# An antibody Fv against a LeuA allosteric domain

The target was the 2-isopropylmalate synthase LeuA allosteric (dimerisation) domain-containing protein from a Gemmatimonadaceae bacterium.

Target sequence: MTVRAGSETYTGEASGVETSRARGELAATAAVRALAPLLADGVSLGFESCTSVNAADRDFAFVVVSGRSGRETTVLSGSCEVRDSLETAAVLAVLDATERWMERGGAR

Starting heavy chain (HC) and light chain (LC), each numbered sequentially: VH: EVQLLESGGGLVQPGGSLRLSCAASGFTFSFYPMNWVRQAPGKGLEWVSSIVNGGGSTYYADSLKGRFTISRDNSKNTLYLQMNSLRAEDTAVYYCARNFLTRNIIWGQGTLVTVSS VL: QSVLTQPPSASGTPGQRVTISCTGTSSDDDDILIVSWYQQLPGTAPKLLIYGNSYRSSGVPNRFSGSKSGTSASLAISGLRSEDFADYYCGTYDSSLMGLVFGGGTRLEIK

The predicted pose of the binder on its target:
């Protein structure tokens, strides 16, 4: 994901796990960007992290995003069981976190 | 239970106007973008329009731009579609739909609009 | 700019398995295709069966399943029953349009 002129790449020790995580992060970021035009004025969402978590012999996408409403910033998390791909689960995890925040009135 | 109930359909002559309404209940209407989707007799589903949760931005299928106006009144939990300059090809069942990107689309029952002389 | 292509019809016999395809096209390598499947019984509104390519909506029987490979998604119905006669639509959200896109629909017929 990150490449700098004049230095060696530093996200690029490609392992299966690291490559999968990079794709999950890109998918979650895309979901945040797709949500932005749907949010009320003065409300914004920022991507922070996406990781894969194994629990009960199941894999989950776990995302952290930040929600801003006025001067308040809230850390949000969402999850979704991985079935067809980490990318799909990451998108759905962002939607999980965002919908819960909106329903609780966090997105004034 | 989440419910969407459309009304305002009927028979109208070409060139006429209709205003459709969709009453929402069972969820916090003001937090969701909303859509109109139509289906001509014997045909498939066609997206018509969408509106953001606050009502500030609206989007339309290219073929319908300029003739139809989507709006919402969040204090009344109601979505609207103003249809002007109606044509025979606008004959369809019009559905109200709640969509959160790719997640949990909820459909209304539909209201029939017939444009015929 | 998304286009979703479905076969106009499919058929099967009661108790058997049928698969309905939904093939998408995308102009961007970074696009993520995420498909929902809808069942429309005659004279009724569409009903969500599958979201996120493979997740069943609440109350949808296990005999309905979804999958995706590349730009192609599939709805599979096993143990076909007479009530499964319906039209089936795939759909997705297109962020460039800020709107919904649907396949042309597949009419499932029992032989």
């Amino acid at each position: 994901m990150t490449v700098r002129a004049g230095s060696e790449t530093y996200t690029g020790e490609a392992s299966g796990v690291e490559t999968s995580r990079a794709r999950g992060e890109l998918a979650a970021t895309a979901a945040v960007r797709a949500l932005a035009p749907l949010l009320a004025d003065g409300v914004s969402l920022g991507f922070e992290s996406c990781t894969s978590v194994n629990a009960a012999d199941r894999d989950f996408a776990f995302v952290v995003v930040s929600g801003r409403s006025g001067r308040e910033t809230t850390v949000l998390s969402g999850s979704c069981e991985v079935r067809d791909s980490l990318e799909t689960a990451a998108v759905l995890a962002v939607l999980d976190a965002t919908e819960r925040w909106m329903e609780r009135g966090g997105a004034r | 239970e989440v419910q969407l109930l459309e009304s305002g359909g009927g028979l109208v002559q070409p060139g006429g106007s209709l205003r459709l309404s969709c009453a929402a209940s069972g969820f916090t209407f003001s937090f969701y973008p909303m859509n109109w989707v139509r289906q001509a007799p014997g045909k498939g589903l066609e997206w018509v329009s969408s509106i953001v949760n606050g009502g500030g931005s609206t989007y339309y299928a290219d073929s319908l731009k300029g003739r139809f106006t989507i709006s919402r009144d969040n204090s009344k939990n109601t979505l609207y579609l103003q249809m002007n300059s109606l044509r025979a090809e606008d004959t369809a069942v019009y559905y109200c739909a709640r969509n959160f990107l790719t997640r949990n689309i909820i459909w209304g029952q539909g209201t029939l609009v017939t444009v015929s002389s | 700019q998304s286009v979703l292509t479905q076969p106009p019809s499919a058929s099967g016999t009661p108790g058997q398995r049928v698969t309905i395809s939904c093939t998408g096209t995308s102009s961007d390598d970074d696009d993520i295709l995420i498909v929902s499947w809808y069942q429309q019984l005659p004279g009724t509104a569409p009903k969500l069966l599958i979201y996120g390519n493979s997740y069943r909506s609440s109350g949808v029987p296990n005999r309905f399943s979804g999958s995706k490979s590349g730009t192609s998604a599939s709805l599979a119905i096993s143990g076909l029953r007479s009530e499964d006669f319906a039209d089936y639509y795939c759909g997705t959200y297109d962020s460039s349009l800020m709107g919904l896109v649907f396949g042309g629909g597949t009419r499932l017929e029992i032989k």

Every structure and binding outcome here came from computational prediction, and none was measured in an assay.

## CDR-H2 and the loops beside it

We began with HC N53I + LC S54P + LC Y93L, and the predicted effect on binding was negative. HC I53 traded a hydrogen bond to the backbone of target A40 for a backbone bond with L38 and packing on M102. LC P54 settled against target R83 and D84, while LC L93 lost a faint touch on target L38. We could not single out a culprit, and the starting design remained the parent sequence.

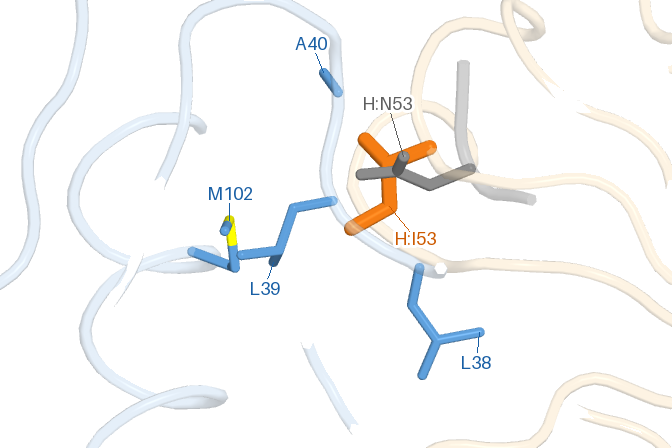
HC N53I near target L38, A40 and M102, with the old side chain gray, the new one orange and the target's residues blue. Here and below, any dashes link polar atoms that lie close in one sampled model; the text goes by what most predictions agree on, which may be fewer bonds.

Next came LC Y55N + LC Y93T, and the computed verdict was that binding worsened. In CDR-L2, LC Y55 had lain against target C80, R83 and L92 and hydrogen-bonded to the E81 backbone. Asparagine only grazed that patch. LC T93 gained packing on target M1 and a backbone bond with T2, but these apparently could not make up for the missing ring.

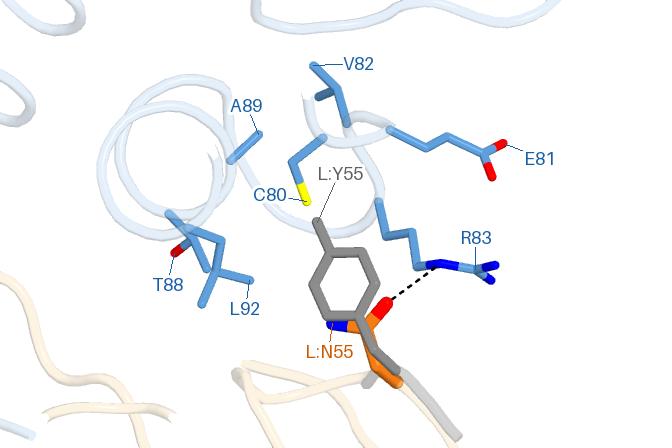
LC Y55N beside target C80, E81, R83 and L92.

Our model estimated that HC F100S + LC Y55L diminished binding. In CDR-H3, HC F100 had covered a largely nonpolar helical surface formed by target L35, L95, T98, E99 and M102. Serine offered only a hydrogen bond to E99, and LC L55 merely brushed target R83. Losing either ring could have been costly.

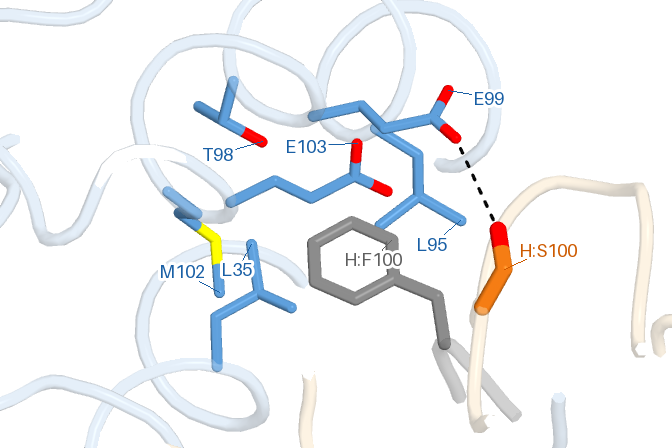
HC F100S facing target L35, L95, T98, E99 and M102.

The binder bearing HC N53Y + LC Y93W was predicted to engage the target more tightly than the parent sequence. HC Y53 packed on target A40 instead of bonding to its backbone. In CDR-L3, LC W93 lay against target M1 and made a backbone hydrogen bond with T2. The larger side chains plausibly buried more surface, though their shares were unresolved. We carried both forward.

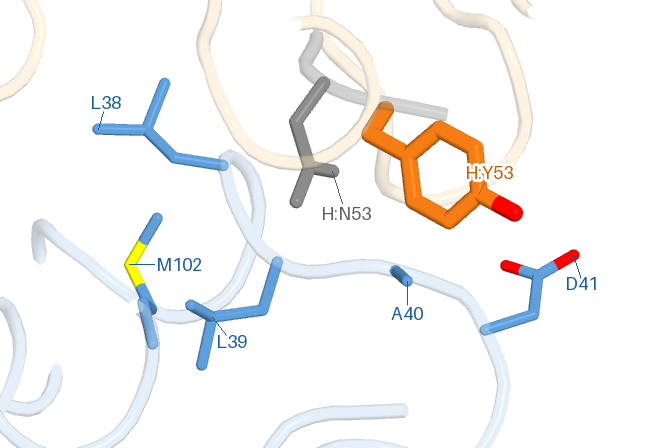
HC N53Y alongside target L38, L39, A40 and D41.

## Around the target's N-terminal strand

With LC W93A + LC S96T swapped in, we ended up with a weaker predicted binder. LC A93 kept no hold on target M1 or T2, and LC position 96 had no lasting contact before or after. That pointed toward the loss of tryptophan, whose bulk may have helped seat the loop against the strand.

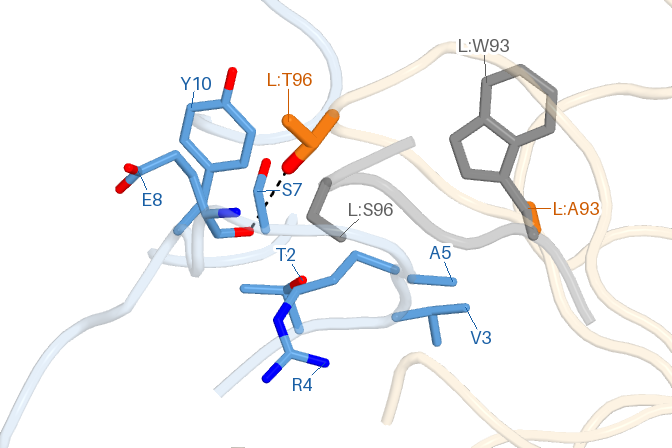
LC W93A + LC S96T near target T2, V3 and R4.

The modelled effect of LC I32L + LC W93Y was about neutral, so the parent sequence stayed. In CDR-L1, LC L32 kept the backbone bond with target V3 and the packing on E87, but let go of A27. LC Y93 only skimmed target T2 and L38. Tryptophan's contacts were evidently dispensable in this pairing, which retained an aromatic ring.

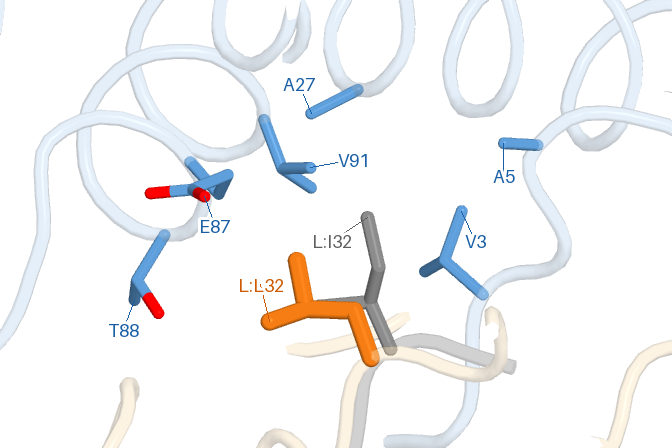
LC I32L among target V3, A27 and E87.

For HC Y53W + LC D28S + LC D31E, the computed verdict was roughly steady binding, and we kept none of them. HC W53 shifted the packing from target A40 to L38, L39 and M102, perhaps an even trade. LC position 28 had no stable contact either way, and LC E31 lost only a light touch on target T2, V3 and R4.

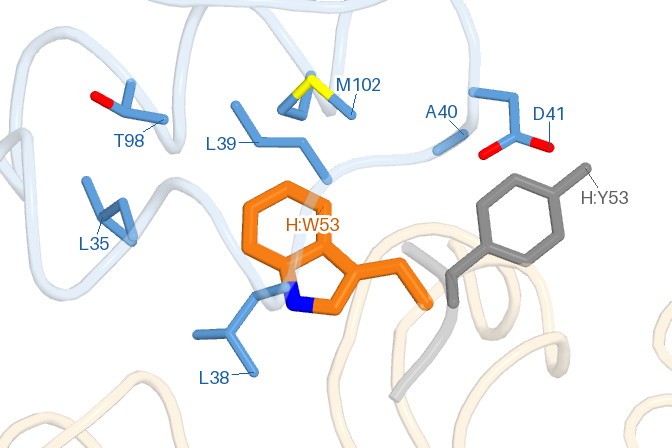
HC Y53W near target L38, L39, A40 and M102.

Our model estimated that LC T92I alone weakened binding. Threonine had hydrogen-bonded to the backbone of target M1, whereas isoleucine, which has no hydroxyl, just packed against that residue. New polar contacts with target R83 and D84 did not compensate. We inferred that this spot suited a small hydrogen-bonding side chain.

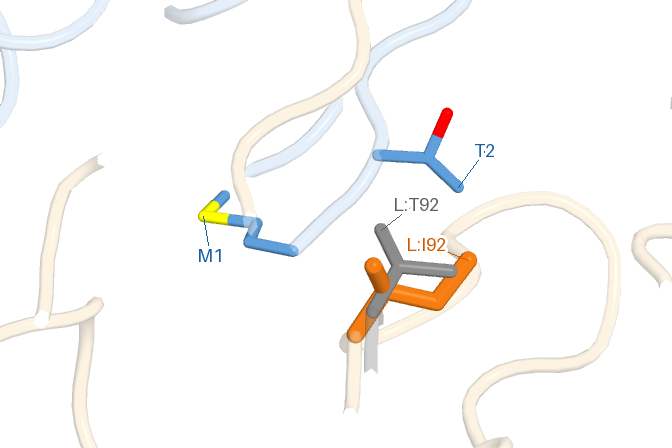
LC T92I next to target M1 and T2.

## The target's helices and their rim

The binder bearing HC F100L + HC L101W + HC T102S was expected to hold the target about as tightly as the parent sequence, which stayed in place. HC L100 packed on target L38, giving up L35, T98 and M102. HC W101 reached target L35, L38 and L95, where leucine had only grazed L95, and HC S102 lost target M1. Nonpolar coverage seemed to have been redistributed between neighbours.

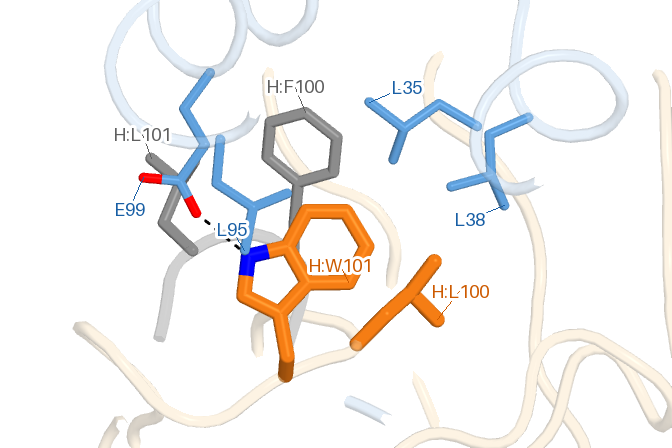
HC L101W + HC F100L near target L35, L38 and L95, with the old binder laid onto the new pose.

Swapping in LC I34E gave a far weaker predicted binder. In CDR-L1, isoleucine had nestled among target M1, T88 and V91 and formed a backbone bond with M1. Glutamate retained only a glancing contact with T88, and some HC packing slipped as well. A charge was probably a poor fit for this largely nonpolar niche.

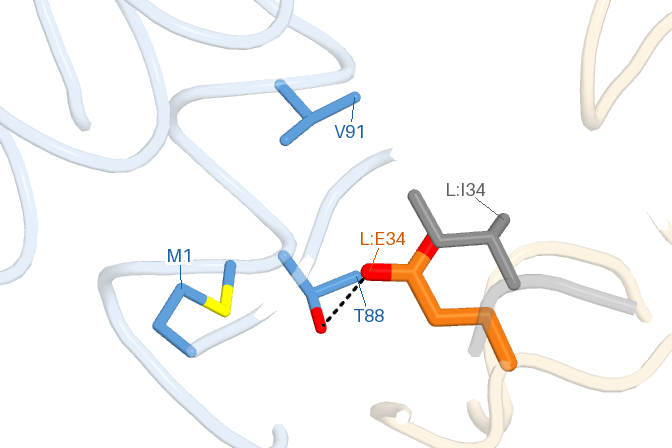
LC I34E facing target M1, T88 and V91.

The predicted effect of HC G55R on binding was positive. In CDR-H2, glycine had brushed target L39 and D41, yet arginine made no lasting contact. Elsewhere, HC T28 and HC F31 engaged target E103, while other interactions, including a salt bridge from HC R103 to target D96, disappeared. The contacts did not clearly explain the gain, but this became the parent sequence.

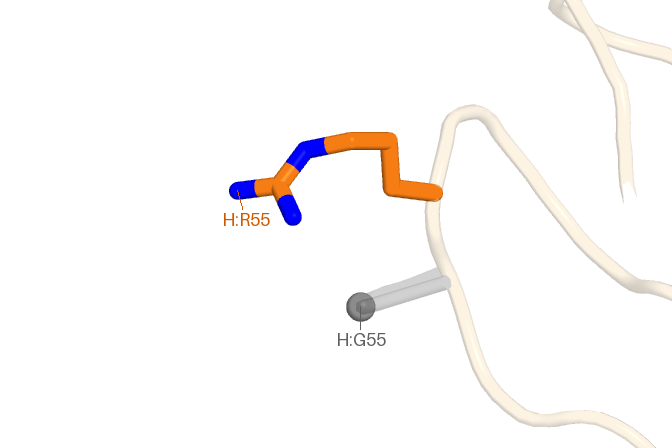
HC G55R, with the old binder laid onto the new pose and no target residue close enough to be drawn.

For HC F100R, the computed verdict was worse binding. Arginine formed a salt bridge with target E99 but surrendered phenylalanine's packing on L35, L38, L95, E99 and M102. With this mutation on its own, we had good reason to think that nonpolar coverage mattered more here than charge pairing.

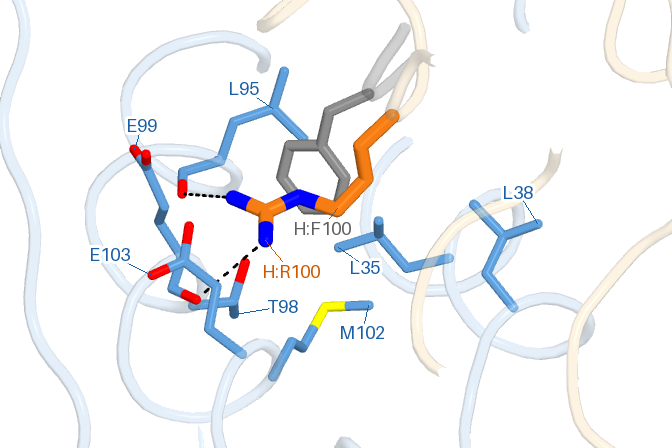
HC F100R opposite target L35, L38, L95, E99 and M102.

Our model estimated that HC F31N + HC F100R + LC M98F reduced binding. This time HC R100 only skimmed target M102 and E103. HC N31 gained a hydrogen bond to the backbone of target E103 but lost M102, and LC F98 packed on target P37 as methionine had. The uncovered helices were again a likely cause.

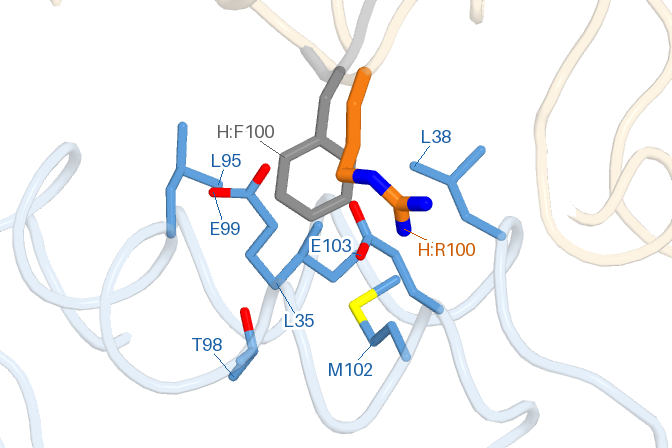
HC F100R near target L35, L95, M102 and E103.

The binder bearing HC F100N + LC D30N + LC I34M was predicted to grip far less tightly than the parent sequence. HC N100 made no lasting contact, and LC N30 lost a faint touch on target A5 and S7. LC M34 packed on target V91 and L92 but released M1 and T88. Two anchors were disturbed together, so we could not judge methionine by itself.

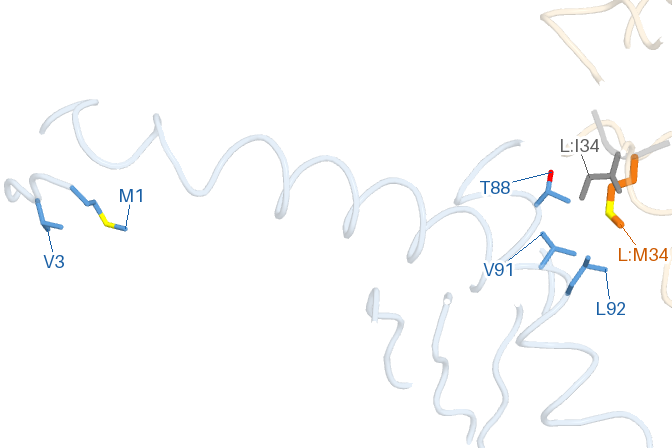
LC I34M among target M1, T88, V91 and L92.

## CDR-L1 and its surroundings

With LC I32R + LC S54K + LC T92D, we ended up with a far weaker predicted binder, which the model could not place reliably. In the parent sequence, LC I32 had engaged target V3, A27 and E87, LC S54 had brushed target R83 and D84, and LC T92 had bonded to the backbone of target M1 and T2. The new charges may have disrupted this close fit, but without a trustworthy structure that remained a guess.

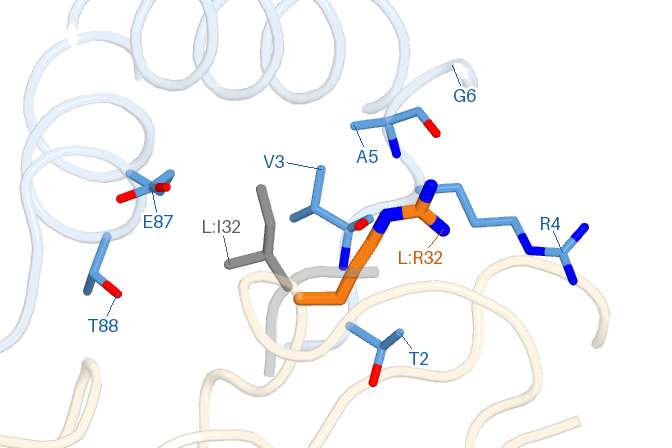
LC I32R near target V3, E87 and T88, with the variant laid onto the earlier design's pose.

The modelled effect of HC P33I + LC D30G + LC I32L was positive, and we kept them together. HC I33 packed on target L38 as proline had, LC G30 only grazed target V3, A5 and S7, and LC L32 held target V3 and E87 without A27. The larger change lay in CDR-H2. There HC Y53 left target A40, while HC R55 formed backbone bonds with target P37 and L39 and packed on L39. The loop may have seated better, though no mutation could be credited individually.

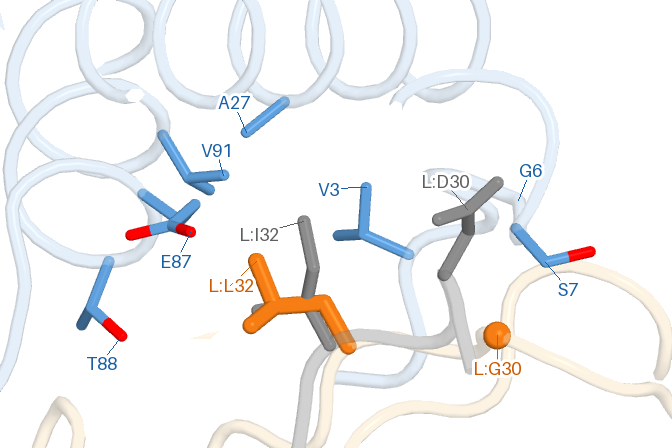
LC I32L + LC D30G near target V3, S7, A27 and E87.

## What the target asked of a binder

That step gave the best design, carrying HC P33I + HC N53Y + HC G55R and LC D30G + LC I32L + LC Y93W. It was predicted to bind far better than the start, with a confidently modelled interface.

Final sequences: VH: EVQLLESGGGLVQPGGSLRLSCAASGFTFSFYIMNWVRQAPGKGLEWVSSIVYGRGSTYYADSLKGRFTISRDNSKNTLYLQMNSLRAEDTAVYYCARNFLTRNIIWGQGTLVTVSS VL: QSVLTQPPSASGTPGQRVTISCTGTSSDDGDLLIVSWYQQLPGTAPKLLIYGNSYRSSGVPNRFSGSKSGTSASLAISGLRSEDFADYYCGTWDSSLMGLVFGGGTRLEIK

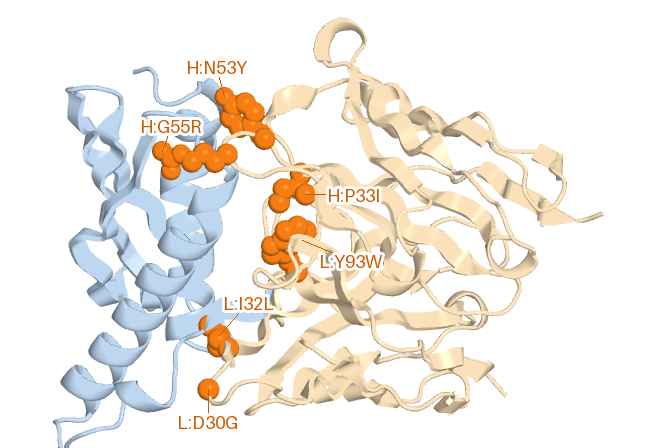
The final complex, with the target pale blue, the binder pale orange and the side chains that differ from the start as orange spheres.

The predictions favored nonpolar side chains at HC 100 and HC 101, covering target L35, L38 and L95. Phenylalanine at HC 100 served well, and leucine was tolerated in a design with tryptophan next door. At the rim, they favored a large aromatic at HC 53 and arginine at HC 55, which ended up along the target's P37 to L39 stretch.

On the light chain, they favored a close fit to the target's N-terminal strand: isoleucine or leucine at LC 32, isoleucine at LC 34, threonine at LC 92 and an aromatic at LC 93. Tyrosine at LC 55 suited the patch around target C80, R83 and L92.

The changes to avoid, by these predictions, were polar or charged residues at HC 100, glutamate at LC 34 and loss of the hydroxyl at LC 92. Shrinking LC 55 or LC 93 also looked risky, although those mutations were only tested alongside others.